# A nanobody against a DUF167 protein

The starting design was a nanobody (VHH) directed at a DUF167 domain-containing protein from the Patescibacteria group. All structures and effects on binding described here were computed, not measured.

Target sequence, possibly one domain of the protein: MDVRVHVKAGARREIFRKVREDLFEISVREEAERNEANARVIELLAAYAGVPQKSVRIITGARSPKKRLRIVQ

Starting design: QVQLVESGGGLVQAGGSLRLSCAASGSIKSIISTGWYRQAPGKQRELVAAIFRSGLILYADSVKGRFTLSRDNAKNTVYLQMNSLKPEDTAVYYCNVASKGAYWGQGTQVTVSS

Computed backbone of the complex, before any changes:
Amino acid sequence: MDVRVHVKAGARREIFRKVREDLFEISVREEAERNEANARVIELLAAYAGVPQKSVRIITGARSPKKRLRIVQ
Amino acid sequence: QVQLVESGGGLVQAGGSLRLSCAASGSIKSIISTGWYRQAPGKQRELVAAIFRSGLILYADSVKGRFTLSRDNAKNTVYLQMNSLKPEDTAVYYCNVASKGAYWGQGTQVTVSS
């Protein structure tokens, strides 16, 4: 399953909002540098989907606030 | 070693309430999240609710507004208050703690009759 995620890195609060079945809005406190924000997004999506973190990977937009990820179930 | 012990399941009529408890024995380092998953017969295990170290709480869409996850750090226990229960909520409910690995309870049955 592929999902789109709009990410705000370095946010004061962590937010996880499902906009629709394949679109999420996620704010993380981690900064964008050194893939810290990406790692947190993967943690949150993996927990949401009930899968190991290794089953969630970024397909496009690793350096962009608008990302596409694949969740393997 | 850490053990997770669930309690509070049972049989309840639709519209009723139950409160699940999960007590952890021992200490778990570097916890990422604590929460509840459920599995109905013939279905995949799904998230019900999880709380992250940041304080963020995630709920499945099917339970939002009806279920409330809370944590008592002094007792090392998390609770799931389940209100307005529906037959579709019938499942085995599992407590989970995610860290470097995953810790799972044995499960507690919740059965909601019409």

Residues are numbered sequentially along each chain, not by an antibody scheme. The binder sat across a target helix and a neighbouring strand, mainly through CDR2. Its F52 lay against L44 and A47 of the helix, its L56 touched target E14 and F16, and its L58 met target F16 and Y48. Binder S54 hydrogen-bonded to target E14, while I32 in CDR1 rested on target E43.

The framework also took part. Its Y37 hydrogen-bonded to the backbone of target A47 and touched target G50, its L47 leaned on target Y48, and its D61 formed a salt bridge with target K18. Each step made one or more swaps in the incumbent, the best binder design so far.

1. L58F put an aromatic ring in place of the CDR2 leucine that touched target F16 and Y48. The variant ranked worse, and the starting design remained the incumbent. No reliable pose emerged. Aromatic neighbours can favor another ring, but this site may have suited a smaller, branched side chain better.

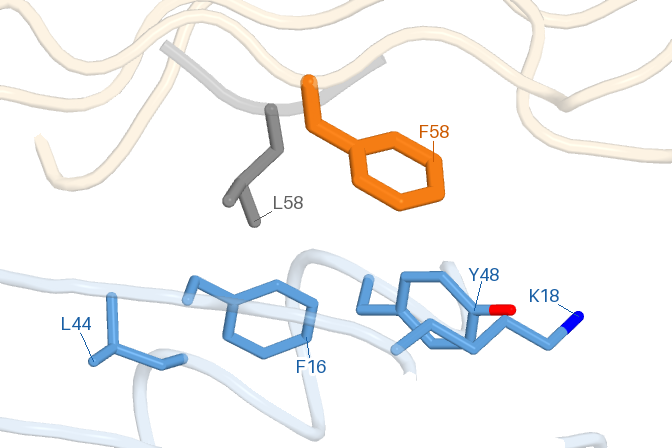
L58F beside target F16, K18, L44 and Y48, with the old side chain in gray, the new one in orange and target residues in blue. Only one of the repeated predictions is pictured each time, with dashes for its possible hydrogen bonds; the discussion ignores those that don't recur across predictions.

2. F52Y+L58F combined the same swap with a hydroxyl on the binder ring that lay against target L44 and A47. The predicted loss was large, and the pair was dropped. The binder could not be placed with confidence. A polar group near the nonpolar face of the helix may have added to the cost of L58F.

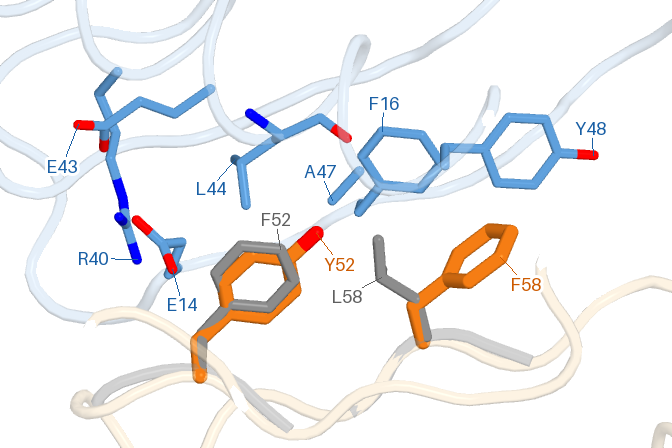
F52Y+L58F, overlaid on the earlier pose, with target F16, L44, A47 and Y48.

3. L56W+Y59F enlarged the CDR2 leucine touching target E14 and F16, and removed the hydroxyl from a tyrosine with no steady target contact. The combination was predicted to weaken binding and was not kept. Binder W56 touched target E14 and L44 but not F16, and binder S54 lost its hold on E14. New contacts from binder I32 to target Q53 and binder W104 to target G50 did not compensate. The bulky indole may have shifted the loop, although neither swap was tested alone.

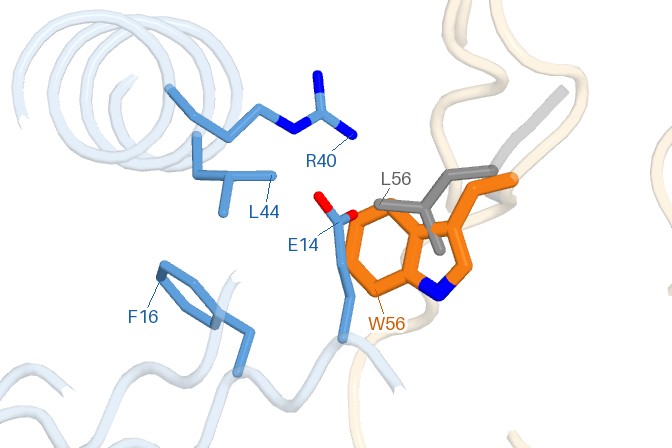
L56W, with the old binder overlaid on the new pose, near target E14, F16, R40 and L44.

4. L56F+L58I changed both CDR2 leucines that met target F16, the first also touching target E14 and the second target Y48. This design ranked far better and became the incumbent. Binder F56 kept the old contacts and added target I15 and L44, while binder I58 retained the partners of its predecessor. Binder S54 moved its hydrogen bond from target E14 to R40, which binder F52 now also touched. The phenyl ring probably filled the space between strand and helix more completely, though this step alone could not divide the credit.

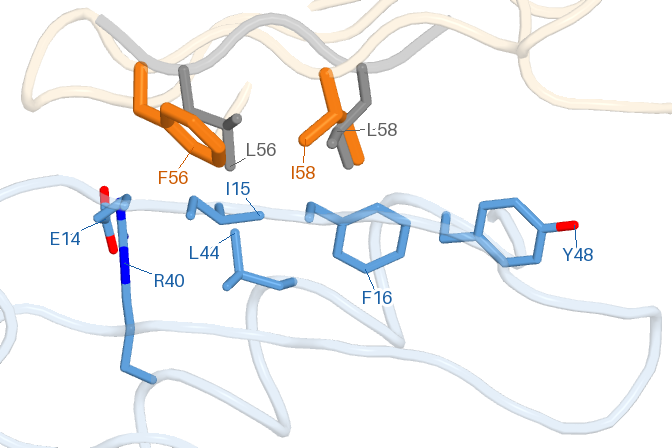
L56F+L58I among target E14, I15, F16, R40, L44 and Y48.

5. A50F placed a large ring at a CDR2 alanine that had no steady contact with the target. It was predicted to be strongly deleterious, so the alanine stayed. There was no dependable pose to explain the result, but the ring may have crowded neighbouring binder side chains that formed the interface.

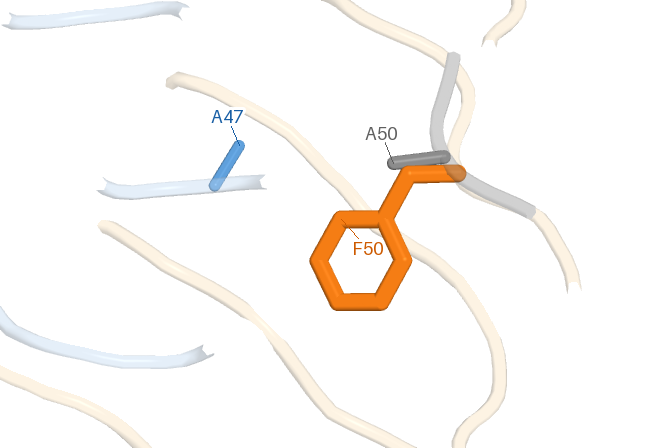
A50F near target A47.

6. F52Y, now on its own, added a hydroxyl to the binder ring touching target R40, L44 and A47. A large predicted loss followed, and the incumbent stood. The binding arrangement was uncertain. Since only a hydroxyl had been added, the site probably lacked either room for it or a partner to repay its removal from water.

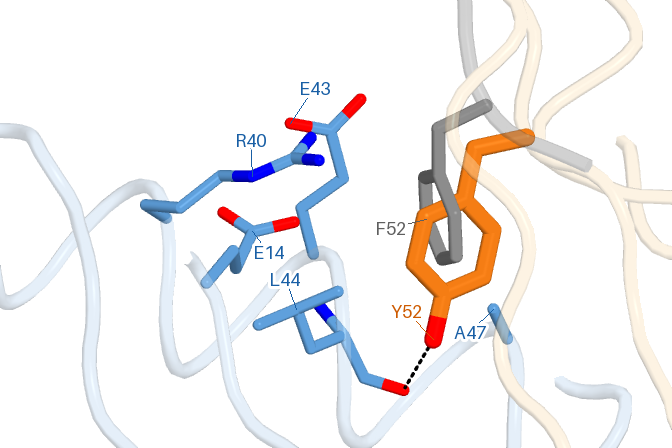
F52Y with target E14, R40, E43, L44 and A47.

7. S54W+I58Y introduced aromatics at the serine bonded to target R40 and the isoleucine against target F16 and Y48. The pair ranked far worse and was discarded. It gave no trustworthy pose. Loss of the serine hydroxyl and crowding at binder position 58 were both plausible causes, the latter in keeping with step 1.

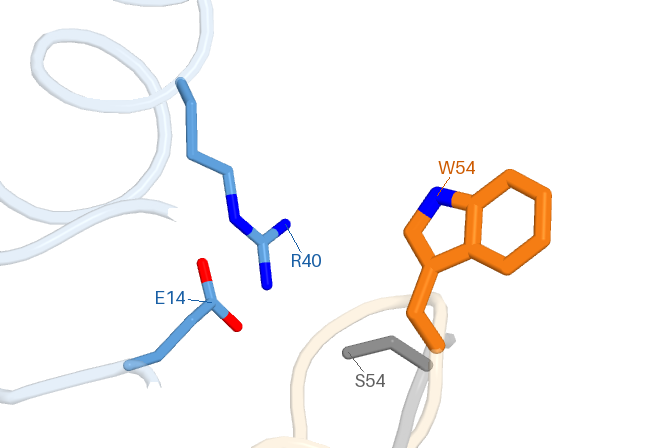
S54W, overlaid on the earlier pose, beside target E14 and R40.

8. S33F+S54Q enlarged two binder serines, one in CDR1 that grazed target A47 and one in CDR2 that hydrogen-bonded to target R40. Binding was predicted to weaken greatly, and both serines were retained. The new contacts could not be established. Glutamine can also form hydrogen bonds, so its longer reach or the bulk of the phenylalanine may have been the difficulty.

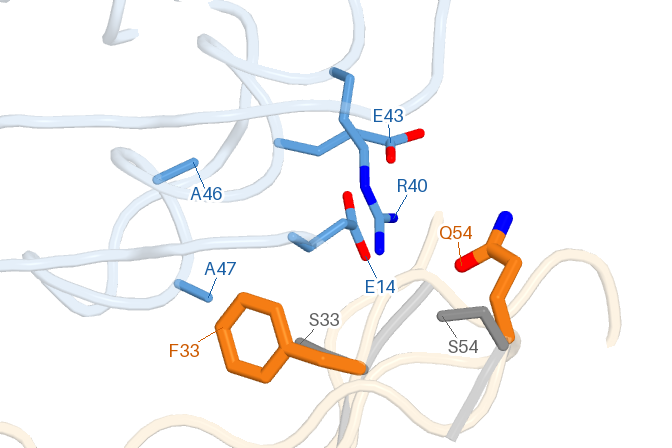
S33F+S54Q, overlaid on the earlier pose, with target E14, R40, E43, A46 and A47.

9. A98L lengthened a CDR3 alanine that made no lasting target contact. The result was a predicted gain, and the swap was carried forward. Binder L98 reached target A47, although the hydrogen bond from binder S54 to target R40 disappeared. Extra nonpolar contact near the end of the helix apparently outweighed that loss.

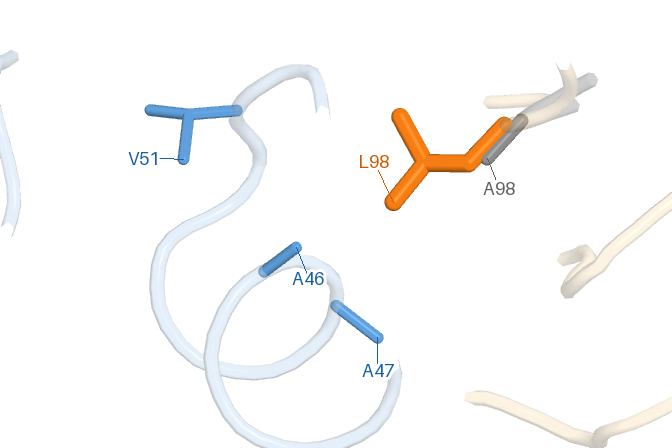
A98L beside target A46, A47 and V51.

10. S33A+S54W trimmed the serine that brushed target A47 and enlarged the one now in only light contact with target E14 and R40. The variant ranked far worse and was set aside. Its placement was unresolved. S54W had now appeared in two heavy predicted losses, suggesting that an indole fitted poorly there, but each time it came with another swap.

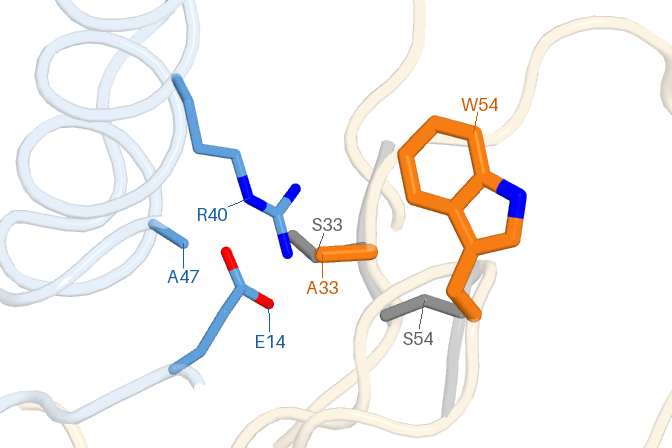
S33A+S54W, overlaid on the earlier pose, near target E14, R40 and A47.

11. F56L restored the original leucine where the binder's ring touched target E14, I15, F16 and L44. The reversal brought a large predicted loss, so F56 stayed. Leucine reached only target E14 and F16, and a renewed hydrogen bond from binder S54 to target E14 did not make up the difference. This single swap isolated the value of the phenylalanine, which probably lay in bridging strand and helix.

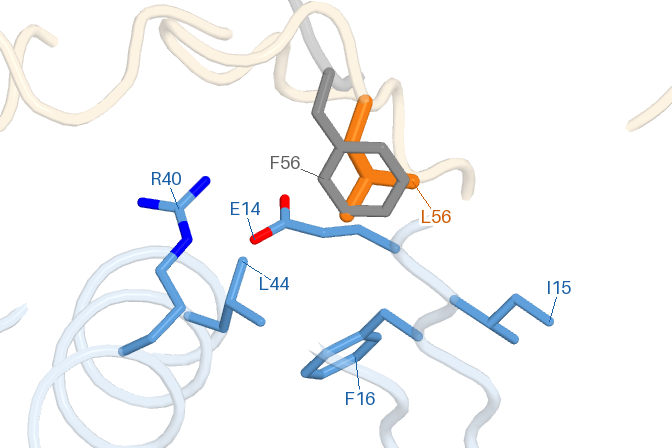
F56L among target E14, I15, F16, R40 and L44.

12. F56H offered a smaller, polar ring to the same site between target E14, I15, F16 and L44. It was predicted to be strongly deleterious and was not adopted. No convincing pose was found. A flat ring alone seemed insufficient, perhaps because the histidine nitrogens were costly to bury against nonpolar side chains.

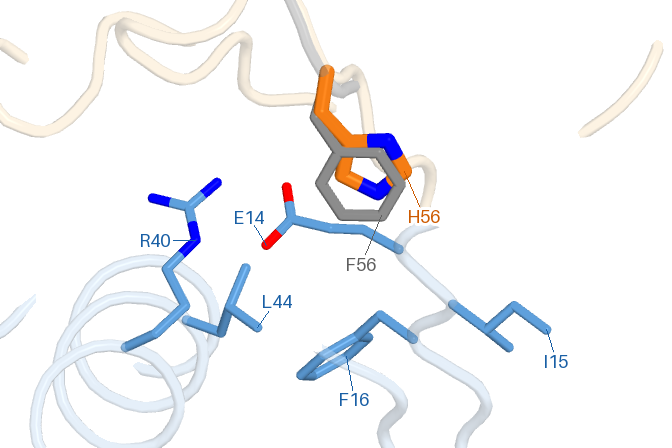
F56H, overlaid on the earlier pose, with target E14, I15, F16, R40 and L44.

13. F52W+F56T enlarged the binder ring on target R40, L44 and A47, and replaced the ring spanning strand and helix with a small polar residue. The design ranked far worse, leaving the incumbent unchanged. Its contacts could not be assigned reliably. Threonine probably left a gap, and tryptophan may have crowded the helix, but the two effects were not separable.

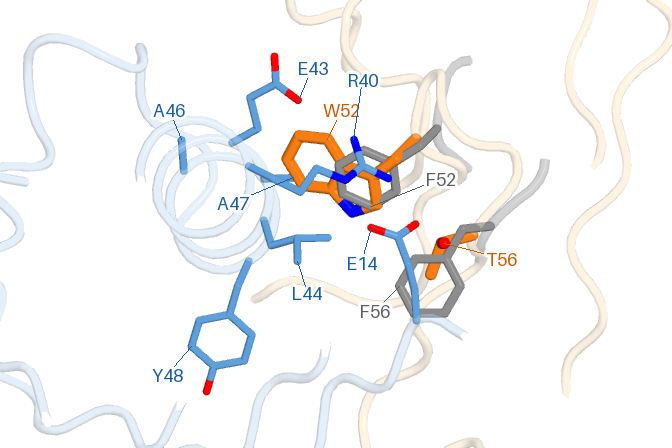
F52W+F56T, overlaid on the earlier pose, near target E14, R40, E43, L44 and A47.

14. F56Y kept the ring that met target E14, I15, F16 and L44 and added a hydroxyl at its tip. The swap was predicted to weaken binding sharply and was rejected. The complex could not be modelled with confidence. Together with the leucine and histidine results, this suggested a site that required both the dimensions of phenylalanine and its nonpolar character.

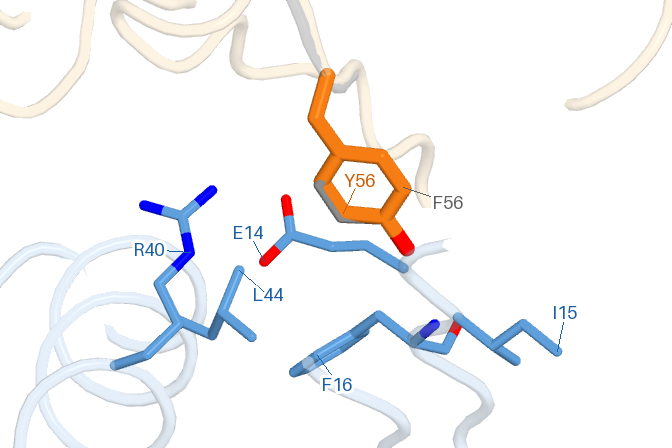
F56Y, overlaid on the earlier pose, among target E14, I15, F16, R40 and L44.

15. F52L exchanged the binder ring on target R40, L44 and A47 for a smaller, branched side chain. It was predicted to be beneficial and gave the new incumbent. Binder L52 kept target L44 and A47 and touched E43 in place of R40. Binder S54 regained its hydrogen bond to target R40, and binder L98 shifted from target A47 to G50. Leucine may have fitted the helix more closely and let its neighbours settle.

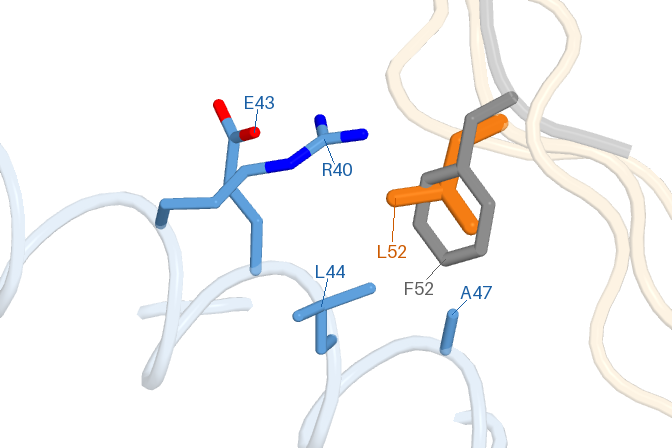
F52L against target R40, E43, L44 and A47.

16. I58E put a negative charge at the binder isoleucine resting on target F16. The predicted loss was large, and isoleucine was kept. No pose was secure enough to interpret, but a carboxylate would probably have paid heavily for shedding water beside this aromatic patch.

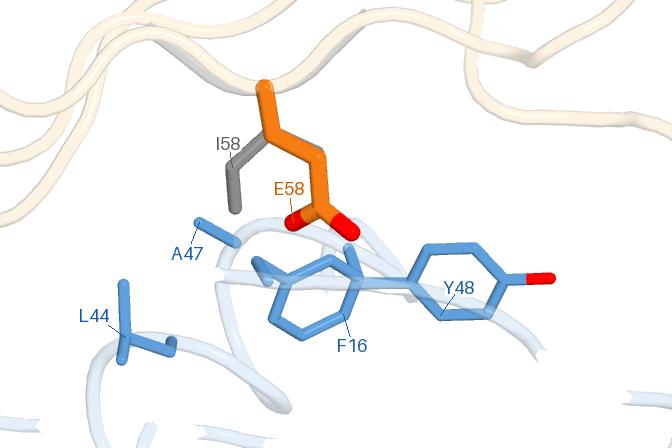
I58E, overlaid on the earlier pose, with target F16, L44, A47 and Y48.

17. L52R+L98W replaced the CDR2 leucine on target E43, L44 and A47, along with the CDR3 leucine that by then touched target A46, G50 and V51. The pair ranked far worse and was not carried forward. The binder had no well-defined position. Arginine might in principle have paired with target E43, but charge on a nonpolar patch, excess bulk at binder position 98, or both could have overridden any benefit.

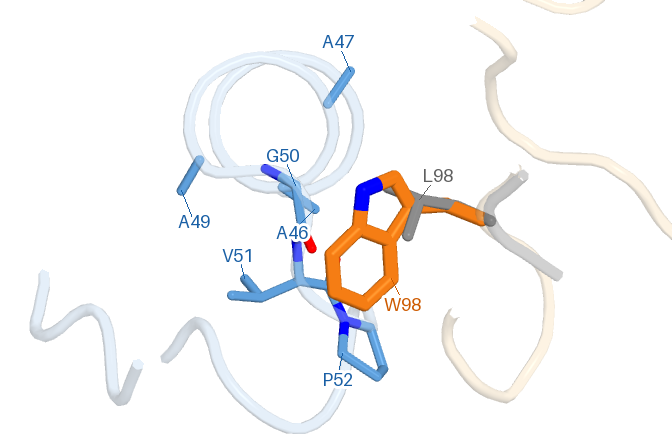
L98W, overlaid on the earlier pose, near target A46, A47, G50, V51 and P52.

The best design overall was the incumbent from step 15, carrying F52L+L56F+L58I+A98L. It ranked far better than the start, and its interface was predicted with confidence.

Final design: QVQLVESGGGLVQAGGSLRLSCAASGSIKSIISTGWYRQAPGKQRELVAAILRSGFIIYADSVKGRFTLSRDNAKNTVYLQMNSLKPEDTAVYYCNVLSKGAYWGQGTQVTVSS

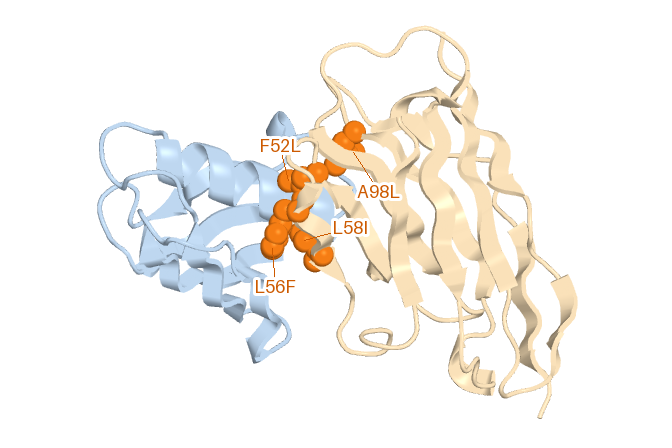
The final complex, with the target in pale blue, the binder in pale orange and the side chains that differ from the start as orange spheres.

Against this target, the predictions favored closely sized nonpolar side chains. The clearest preference was for phenylalanine at binder position 56, spanning target E14, I15, F16 and L44. Leucine was favored at binder position 52, on target E43, L44 and A47, and at binder position 98, on target A46, G50 and V51. Binder position 58 suited a branched aliphatic residue against target F16, although isoleucine was never compared with leucine in isolation.

Around this core, binder S54 hydrogen-bonded to target R40 and binder Y37 to the backbone of target A47. Binder I32 met target E43 and Q53, while binder L47, A102 and W104 touched target Y48, P52 and G50, respectively. Of these supporting residues, only S54 was varied.

The predictions disfavored tyrosine at binder position 52, polar rings or a return to leucine at 56, phenylalanine or glutamate at 58, and phenylalanine at 50. Larger residues at 33 and 54, tryptophan at 52, 56 or 98, and arginine at 52 appeared only in paired swaps that ranked worse, so the case against each was less certain.